The starting design was a helical minibinder of 92 residues, set against an archaeal protein, probable endonuclease 4.

Target sequence: MTLLLGAHVSIAKSLDLAIDRALALKCDTFQIFTRNPRGWKYIPLKDSEINAFKEKLKKSNLKFPTAHMPYLPNLSSPNEETYKRSLESLILELERCGQLGIPYLVIHLGSHMGSGVEMGIKRIINACNEALEKVKNDTMILLENTAGQKNSVGALFEHLKEIIKGIKQEDRVMVCFDTCHALVSGYEIRNEKAINDVMSEFDRIIGLDRLKVVHINDSKGDIGSHLDRHEHIGLGYIGEKGFEAILKNDVIRKLPLILETPEDEKGGYERDLAKVRELAKI

Starting binder sequence: QELTDLSIIVGLSYVADALEEVLERGEIPEEVDVAFDALDKLVKDVRDGDLKNEEFSRAARKAIKLAKKLPGMEKAIAFLKRVLAHAEKLRQ

This is the structural model for those sequences.
Amino acid sequence: MTLLLGAHVSIAKSLDLAIDRALALKCDTFQIFTRNPRGWKYIPLKDSEINAFKEKLKKSNLKFPTAHMPYLPNLSSPNEETYKRSLESLILELERCGQLGIPYLVIHLGSHMGSGVEMGIKRIINACNEALEKVKNDTMILLENTAGQKNSVGALFEHLKEIIKGIKQEDRVMVCFDTCHALVSGYEIRNEKAINDVMSEFDRIIGLDRLKVVHINDSKGDIGSHLDRHEHIGLGYIGEKGFEAILKNDVIRKLPLILETPEDEKGGYERDLAKVRELAKI
Amino acid sequence: QELTDLSIIVGLSYVADALEEVLERGEIPEEVDVAFDALDKLVKDVRDGDLKNEEFSRAARKAIKLAKKLPGMEKAIAFLKRVLAHAEKLRQ
């Protein structure tokens, strides 16, 4: 079995070095932030940065490069200034993805901050529609399921469906499925029947043809805890047997699988990439 | 005056503004990049409602330590110290 396996790699010093880092880790795919720093102000990409990245990407044979939107923007925010800055960030990230040849931009759906999940969803729909109208390229927005903290948007597949239903250019909006977020938001995924049932539910509500990327992360929190803390593969509440089951699923094992696991005394991406490959053979 | 999840998020947005002002004065030093990584973690934790977790307090201490290495961060440091004290009170 051949996986499309990778990690969220650093863009420190220059974007093109992220490709070198992914290759050194023997990745098949990768994820990046399109910029450092990750505050509100964007510095335009230089032509030299764009060209270096695109040339290395072409030579690398890495597949399905993915960008992740920074965490500071909140597209669900009831605060008008935060919302406007967040929408501008989405527009700029879509533009940067187009410049870099990145097909997927993963976004967190943010926090409605007490204004209600329905209003949070409405704000996300409006932001996506406005951004996609302004940015005419091939990059798709990937809605990521969330851990389900009290004010978060996107913990339920129904939330993602409601957003997609409101999108005018619905072929530009797809989904990223995070295993840690699914577990802690209440979806049982840790055995073969469980993950197959969850994927069947995903298909019924959203449609499996919209699932483009899987974030493969273990969890420091148990099912339903809403604790968004990633753990090294096999060392969290999903565990080795949970990932054995997940990686046997016919849909998941064929998709880009991206690690966002920690770097600490228990290891880094080399350890976790090796663990995924080990568990996928069983 | 009382810190809430909303007021903490607003305050962290102002910390991001302070870091951006450091960047506008010249090339991006590695210290500012590392400070943004710490800020991202704090924002995520507040959104997740995870202020009681020891890892949040550890991240806040790291952010304070990093901010002390940067010019013009005095108000940001004072705010981060308030957030840390708030988190420690919640754990008691």
């Amino acid at each position: 079995m051949t996986l499309l396996l990778g990690a969220h790699v650093s863009i420190a010093k220059s974007l093109d070095l992220a490709i070198d880092r992914a290759l050194a880790l023997k990745c098949d795919t990768f994820q990046i932030f399109t910029r450092n720093p990750r505050g509100w102000k964007y510095i335009p990409l230089k032509d030299s940065e764009i060209n270096a990245f695109k040339e290395k990407l072409k030579k690398s044979n890495l597949k399905f490069p993915t960008a992740h939107m920074p965490y500071l923007p909140n597209l669900s925010s009831p605060n008008e200034e935060t919302y406007k800055r967040s929408l501008e960030s989405l527009i700029l990230e879509l533009e940067r993805c187009g410049q870099l040849g990145i097909p997927y931009l993963v976004i967190h759906l943010g926090s409605h901050m007490g204004s209600g999940v329905e209003m949070g969803i409405k704000r996300i729909i409006n932001a996506c529609n406005e951004a996609l109208e302004k940015v005419k390229n091939d990059t798709m927005i990937l809605l990521e399921n969330t851990a389900g903290q009290k004010n978060s948007v996107g913990a339920l597949f129904e939330h993602l469906k409601e957003i997609i239903k409101g999108i005018k250019q619905e072929d530009r909006v797809m989904v990223c499925f995070d295993t840690c977020h699914a577990l802690v938001s209440g979806y049982e995924i840790r055995n073969e029947k469980a993950i197959n049932d969850v994927m069947s539910e995903f298909d019924r509500i959203i449609g499996l043809d919209r699932l483009k990327v899987v974030h493969i992360n273990d969890s420091k929190g148990d099912i339903g805890s809403h604790l968004d803390r990633h753990e090294h593969i096999g060392l969290g509440y999903i565990g080795e047997k949970g990932f054995e089951a997940i990686l046997k699923n016919d849909v998941i094992r064929k998709l880009p699988l991206i690690l966002e696991t920690p770097e600490d005394e228990k290891g880094g991406y080399e350890r976790d990439l090796a663990k995924v490959r080990e568990l996928a053979k069983i | 005056q009382e810190l809430t999840d909303l007021s903490i998020i607003v305050g962290l947005s102002y910390v991001a503004d302070a870091l951006e002002e450091v960047l506008e004065r010249g090339e991006i030093p590695e210290e500012v990049d590392v400070a943004f990584d710490a800020l991202d973690k704090l924002v995520k934790d507040v959104r997740d409602g995870d202020l009681k977790n020891e890892e949040f307090s550890r991240a806040a201490r790291k952010a304070i330590k990093l901010a002390k290495k940067l010019p013009g961060m005095e108000k940001a440091i004072a705010f981060l110290k308030r957030v840390l004290a708030h988190a420690e009170k919640l754990r008691q």

The binder rested mainly on the target's loops. Its first helix ran past target residues Pro37 to Lys41 and also reached Met113. Its second helix stretched from the target's Asn36 and Arg38, across Tyr71 to Asn74, to Gln149, Asp228 and Arg229. From the third helix, Glu55 formed salt bridges with the target's Lys220 and Arg229.

All structures and binding effects described here were computed from models of the complex, not measured. Each variant was made from the best design so far, called the parent, and compared with it.

## Variant 1: D33K

Reversing a charge in the binder's second helix with D33K was predicted to destabilize the complex. In the parent, Asp33 lay against the target's Asn36 and formed a hydrogen bond with it. The lysine variant could not be placed reliably, so its contacts were unknown. A lysine side chain cannot accept hydrogen bonds as aspartate does, and its charge may have been unwelcome near the target's Arg38. Asp33 was kept.

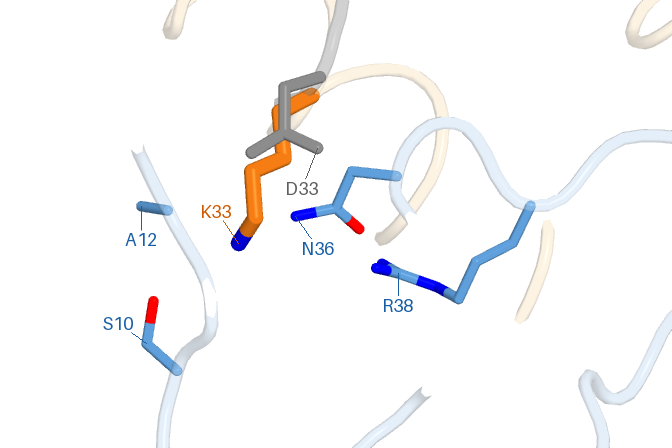
D33K laid onto the parent's pose, with the old side chain in gray, the new one in orange, and target residues Ser10, Ala12, Asn36 and Arg38 in blue. In every panel, a dashed line is a polar contact in that particular model; the text goes by what most predictions agree on, which may be fewer bonds.

## Variant 2: D48P

Computed binding went down with D48P, at the far end of the second helix. Asp48 had rested against the target's Gln149, close to the like charge of target Asp228. Proline removed that charge, but the model found no dependable arrangement for the complex. Because proline lacks a backbone amide hydrogen and restricts the chain's geometry, it may have distorted the end of the helix. The parent stayed as it was.

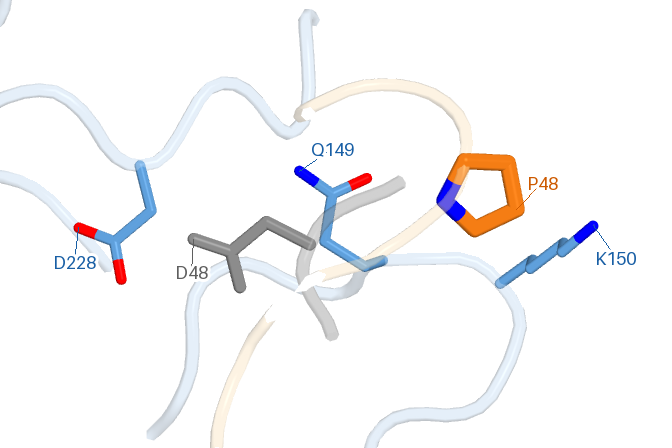
D48P superimposed on the parent's pose, beside target residues Gln149, Lys150 and Asp228.

## Variant 3: D17Q

The variant carrying D17Q, in the first helix, was predicted to bind more weakly. Asp17 had only grazed the target's Trp40, yet with glutamine the binder's placement became uncertain. So light a contact did not explain the result, although the lost negative charge may have mattered near the target's Arg85. The mutation was dropped.

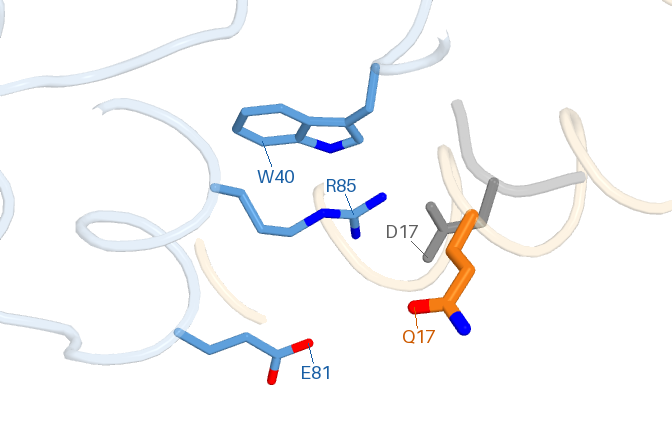
D17Q with target residues Trp40, Glu81 and Arg85.

## Variant 4: L42R

L42R, in the second helix, was predicted to stabilize the complex. Leu42 had made no consistent contact with the target, while Arg42 sat near the target's Arg229, a pairing of like charges that could hardly account for the gain.

The binder also shifted on the target. Its Ala16 and Leu19 came to rest against target Arg38, and its Glu20 formed a salt bridge with the same residue. In exchange, binder Phe36 left target Pro37, and binder Asp40 lost both its salt bridge with Arg38 and its contact with target Tyr71. The benefit may have come from this new seating, which shows why the whole interface deserves a look after even a single mutation. The variant became the parent.

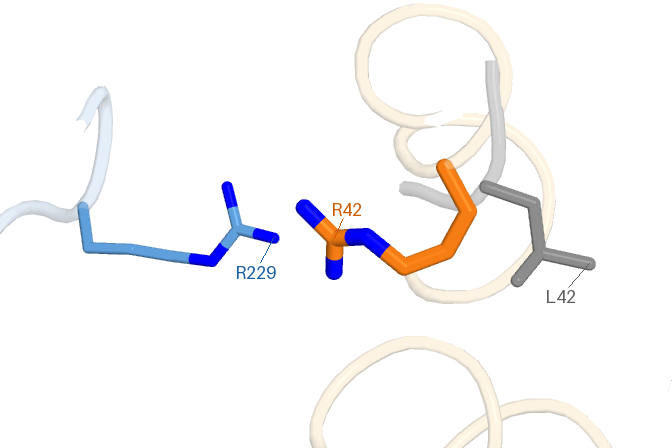
L42R and the target's Arg229.

## Variant 5: E20D

Shortening an acidic side chain in the first helix with E20D left computed binding about the same. Glu20 had formed a hydrogen bond with the target's Asn36 and a salt bridge with its Arg38, whereas Asp20 only just reached Arg38. Those bonds apparently contributed little overall, as is common for polar groups that can interact with water instead. The parent kept Glu20.

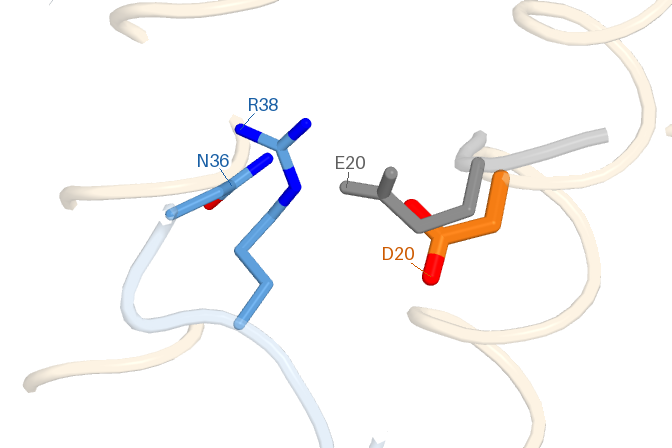
E20D beside target residues Asn36 and Arg38.

## Variant 6: D48G

D48G was predicted to boost binding greatly. Asp48 had still been lying against the target's Gln149, near the negative charge of target Asp228. Glycine merely brushed the target's Gln149 and Lys150, and elsewhere binder Asn53 gained a hydrogen bond to target Arg229.

Removing the side chain may have relieved both repulsion and crowding. Proline had also removed the charge without helping, which suggested that glycine's small size or flexible backbone mattered. D48G was carried forward with L42R.

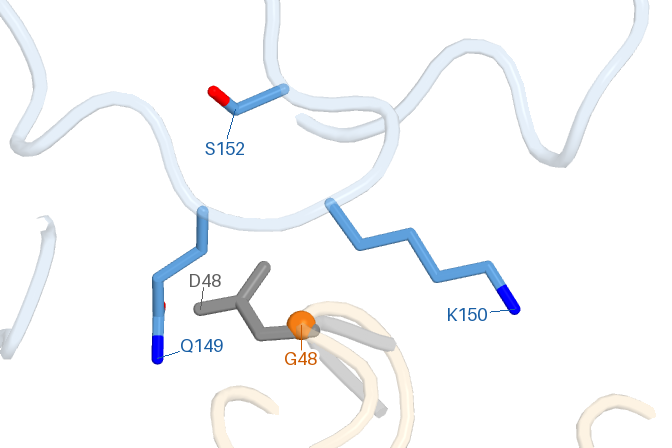
D48G with target residues Gln149, Lys150 and Ser152.

## Variant 7: G48Q

When G48Q put a side chain back at this position, computed binding fell sharply. Where glycine had hardly touched the target, Gln48 pressed against its Gln149 and Ser152 and formed a hydrogen bond with the Ser152 backbone. Further along the helix, however, binder Asp37 lost its contact with target Pro37, and binder Asp40 lost its hydrogen bond to the backbone of target Gly39.

Glutamine is neutral, so charge alone could not explain the preference for glycine. Bulk at this end may have kept the rest of the helix from settling. Gly48 stayed.

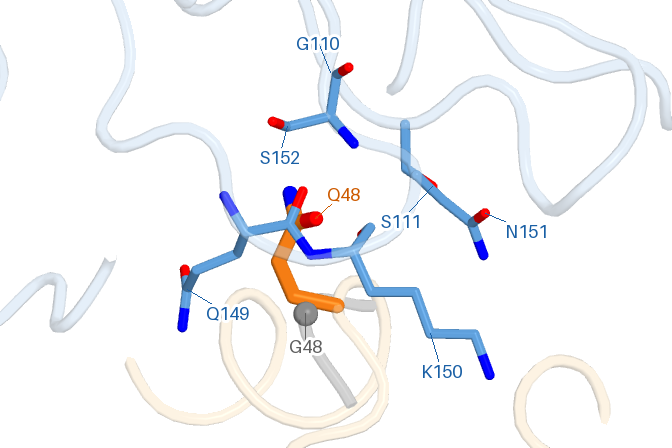
G48Q among target residues Gly110, Ser111 and Gln149 to Ser152.

## Variant 8: D40M

With D40M, in the middle of the second helix, the binder was predicted to bind more tightly. Asp40 had leaned on the target's Arg38 and bonded to the backbone of its Gly39. Met40 gave up that hydrogen bond but packed against target Tyr71 and Leu72 as well as Arg38. A flexible, nonpolar side chain plausibly suited this aromatic and aliphatic patch better than a carboxylate did.

Elsewhere, binder Lys44 moved from target Tyr71 to target Asp228, and binder Glu20 lost its salt bridge with Arg38. The new parent carried D40M+L42R+D48G.

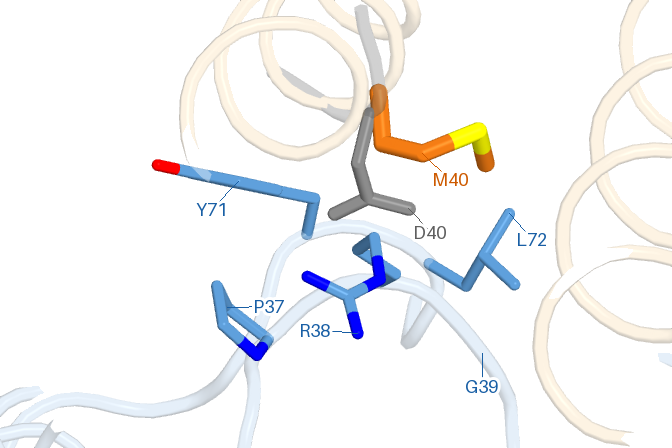
D40M with target residues Pro37, Arg38, Gly39, Tyr71 and Leu72.

## Variant 9: E20D

In this new background, E20D had no appreciable effect on predicted binding. Glu20 now only skimmed the target's Asn36, Lys41 and Ile43, while Asp20 lay against Lys41 and formed a hydrogen bond with its backbone.

Binder Ser13 traded contact with target Leu72 for a hydrogen bond to Trp40, binder Asp17 paired with target Arg85, and binder Glu24 met Lys41. Meanwhile, the binder's Ala16 and Met40 lost contact with the target's Arg38 and Tyr71, respectively. Gains and losses seemed to cancel, and Glu20 was retained.

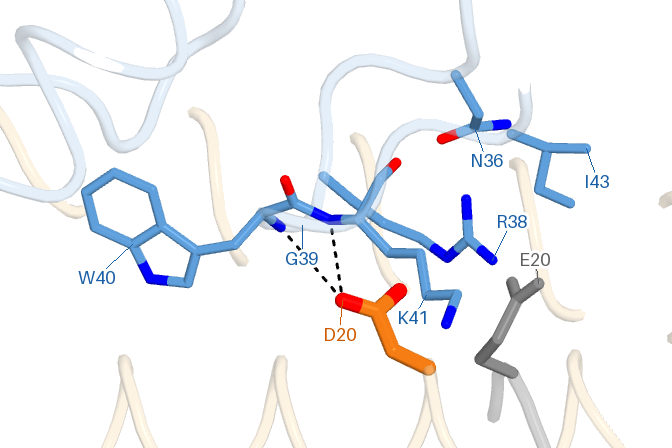
E20D alongside target residues Asn36, Arg38 to Lys41, and Ile43.

## Variant 10: D33W

D33W was predicted to diminish binding severely. In the current parent, Asp33 held the target's Arg38 through a salt bridge and a backbone hydrogen bond. Tryptophan, for all its surface area, made only glancing contact with that arginine. Together with the lysine variant, this suggested that the position favored a small, acidic side chain able to accept hydrogen bonds. The mutation was not kept.

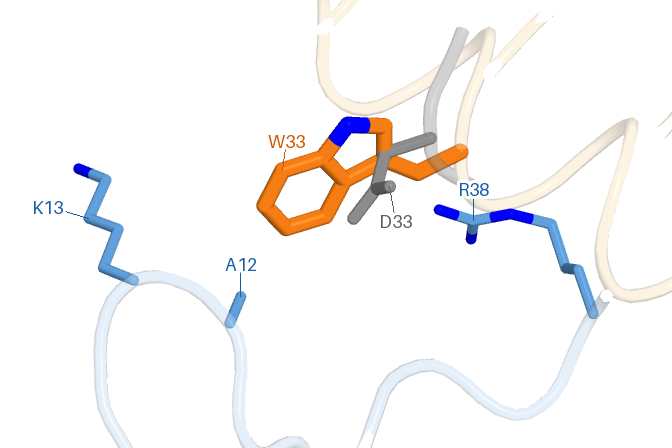
D33W near target residues Ala12, Lys13 and Arg38.

## Variant 11: R47Y

A large destabilization of the complex was predicted for R47Y, in the second helix. Arg47 had donated hydrogen bonds to the backbone of the target's Tyr71 and Leu72 while lying against its Asn74, Ser111 and Met113. With tyrosine, no trustworthy binding geometry emerged. A broad, rigid ring may have been unable to follow the path taken by the slender arginine. Arg47 remained.

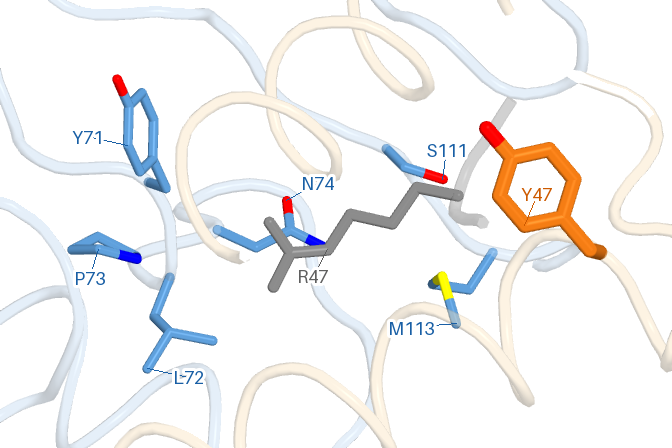
R47Y overlaid on the parent's pose, with target residues Tyr71 to Asn74, Ser111 and Met113.

## Variant 12: L23E

Computed binding went up with L23E, in the first helix. Leu23 had scarcely reached the target's Arg38, whereas Glu23 formed a salt bridge with it, a likely source of the gain.

The change also spread along the helix. Binder Leu6 met target Met113, and the binder's Ser13 and Tyr14 gained hydrogen bonds to the target's Trp40 and Glu81, respectively. The binder's Ser13, Ala16 and Asp37 lost their respective contacts with target Leu72, Arg38 and Pro37. L23E joined the three mutations already in the parent.

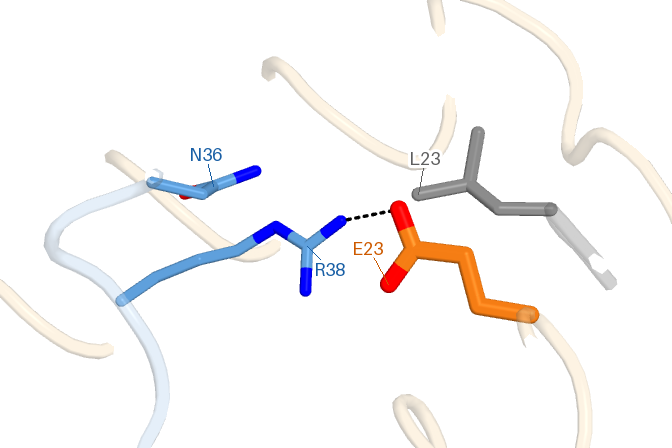
L23E with target residues Asn36 and Arg38.

## Variant 13: R47M

The R47M variant was predicted to bind about as tightly as its parent. Methionine lost arginine's hydrogen bonds to the backbone of target Tyr71 and Leu72, but it preserved the packing against target Asn74, Ser111 and Met113 and added a backbone hydrogen bond with Ser111. Set beside the tyrosine result, this implied that a long, flexible shape mattered more here than positive charge. With no clear gain, the parent kept Arg47.

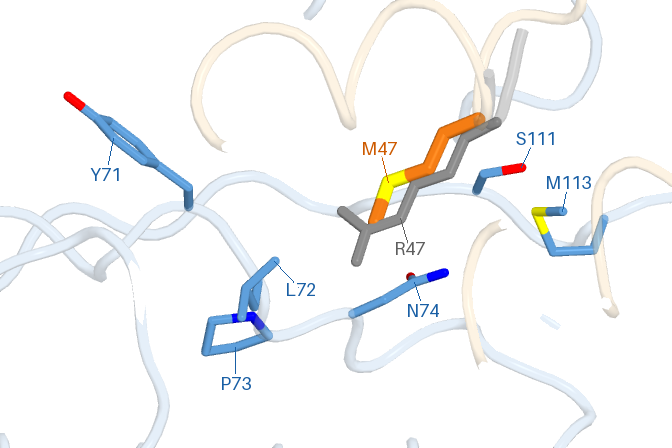
R47M amid target residues Tyr71 to Asn74, Ser111 and Met113.

## Variant 14: R42W

R42W was predicted to destabilize the complex strongly. Locally the exchange looked reasonable, since Trp42 packed against the target's Arg229 where Arg42 had presented a like charge. Yet the first helix lost the contacts that its Leu6, Ser13 and Tyr14 had made with target Met113, Trp40 and Glu81.

Some earlier contacts returned, including binder Ser13 with target Leu72 and binder Ala16 with target Arg38, but they evidently did not compensate. The large ring may have changed how the whole binder sat. Arg42 was retained.

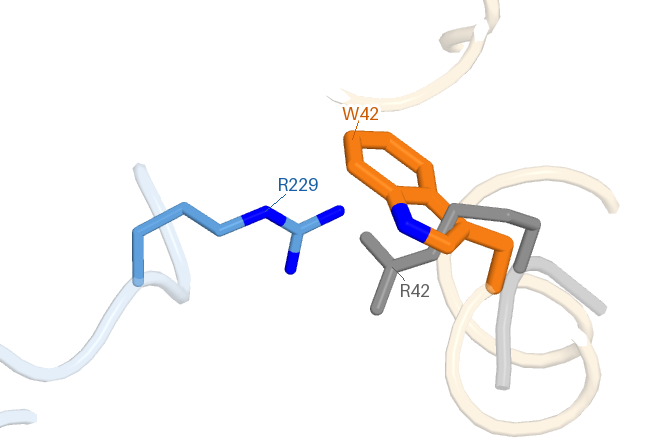
R42W next to the target's Arg229.

## Variant 15: R42Y

Computed binding dropped steeply with R42Y. Tyr42 likewise replaced the like-charge pairing with packing against the target's Arg229. Binder Leu6 again left target Met113, and binder Tyr14 left target Glu81. New contacts, from binder Ser13 to target Leu72 and from binder Asp37 to target Pro37 and Arg38, did not make up the difference.

Arginine thus outperformed leucine and both aromatic residues, perhaps through its effect on the binder's orientation, since its own contacts offered no explanation. The parent was unchanged.

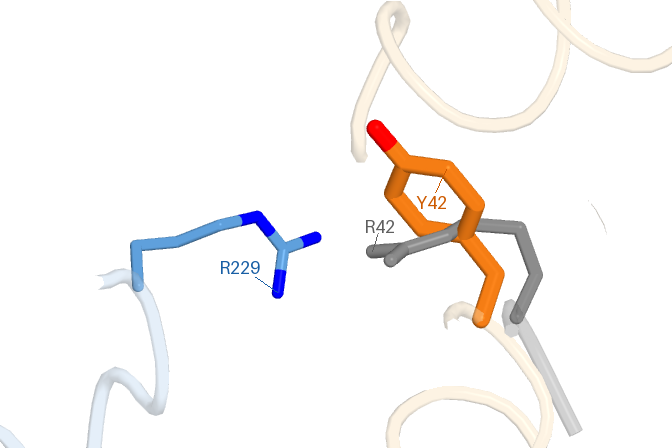
R42Y next to the target's Arg229.

## The final design and what the target favored

The best design overall was variant 12, carrying L23E+D40M+L42R+D48G. It was predicted to bind far more tightly than the starting design, and its interface was modelled with confidence.

Final binder sequence: QELTDLSIIVGLSYVADALEEVEERGEIPEEVDVAFDALMKRVKDVRGGDLKNEEFSRAARKAIKLAKKLPGMEKAIAFLKRVLAHAEKLRQ

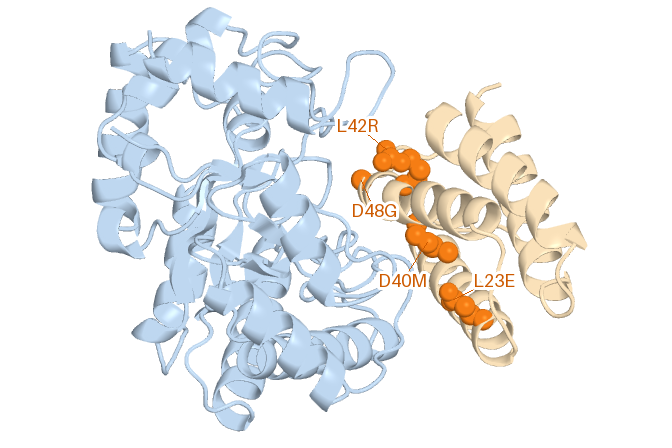
The whole final complex, with the target in pale blue, the binder in pale orange, and the side chains that differ from the start as orange spheres.

The predictions favored a binder that met the target's basic residues with acidic ones. Binder Glu23 and Asp33 both paired with target Arg38, Asp17 with target Arg85, Glu24 with target Lys41, and Asp45 and Glu55 with target Arg229. Binder position 20 accepted glutamate or aspartate about equally.

In the middle of the interface, the models favored flexible packing. Nonpolar methionine suited binder position 40, joining binder Val43 against target Leu72, and either arginine or methionine at position 47 fitted against target Asn74, Ser111 and Met113. Of the residues tried, glycine did best at binder position 48 and arginine at position 42, the latter despite its positive neighbor on the target.

The predictions argued against lysine or tryptophan at binder position 33, glutamine at 17, the aromatic rings tried at 42 and 47, and aspartate, glutamine or proline at 48. They also favored judging each side chain by the whole interface, because extra local packing at 42 or 48 came with lost contacts elsewhere and much weaker computed binding.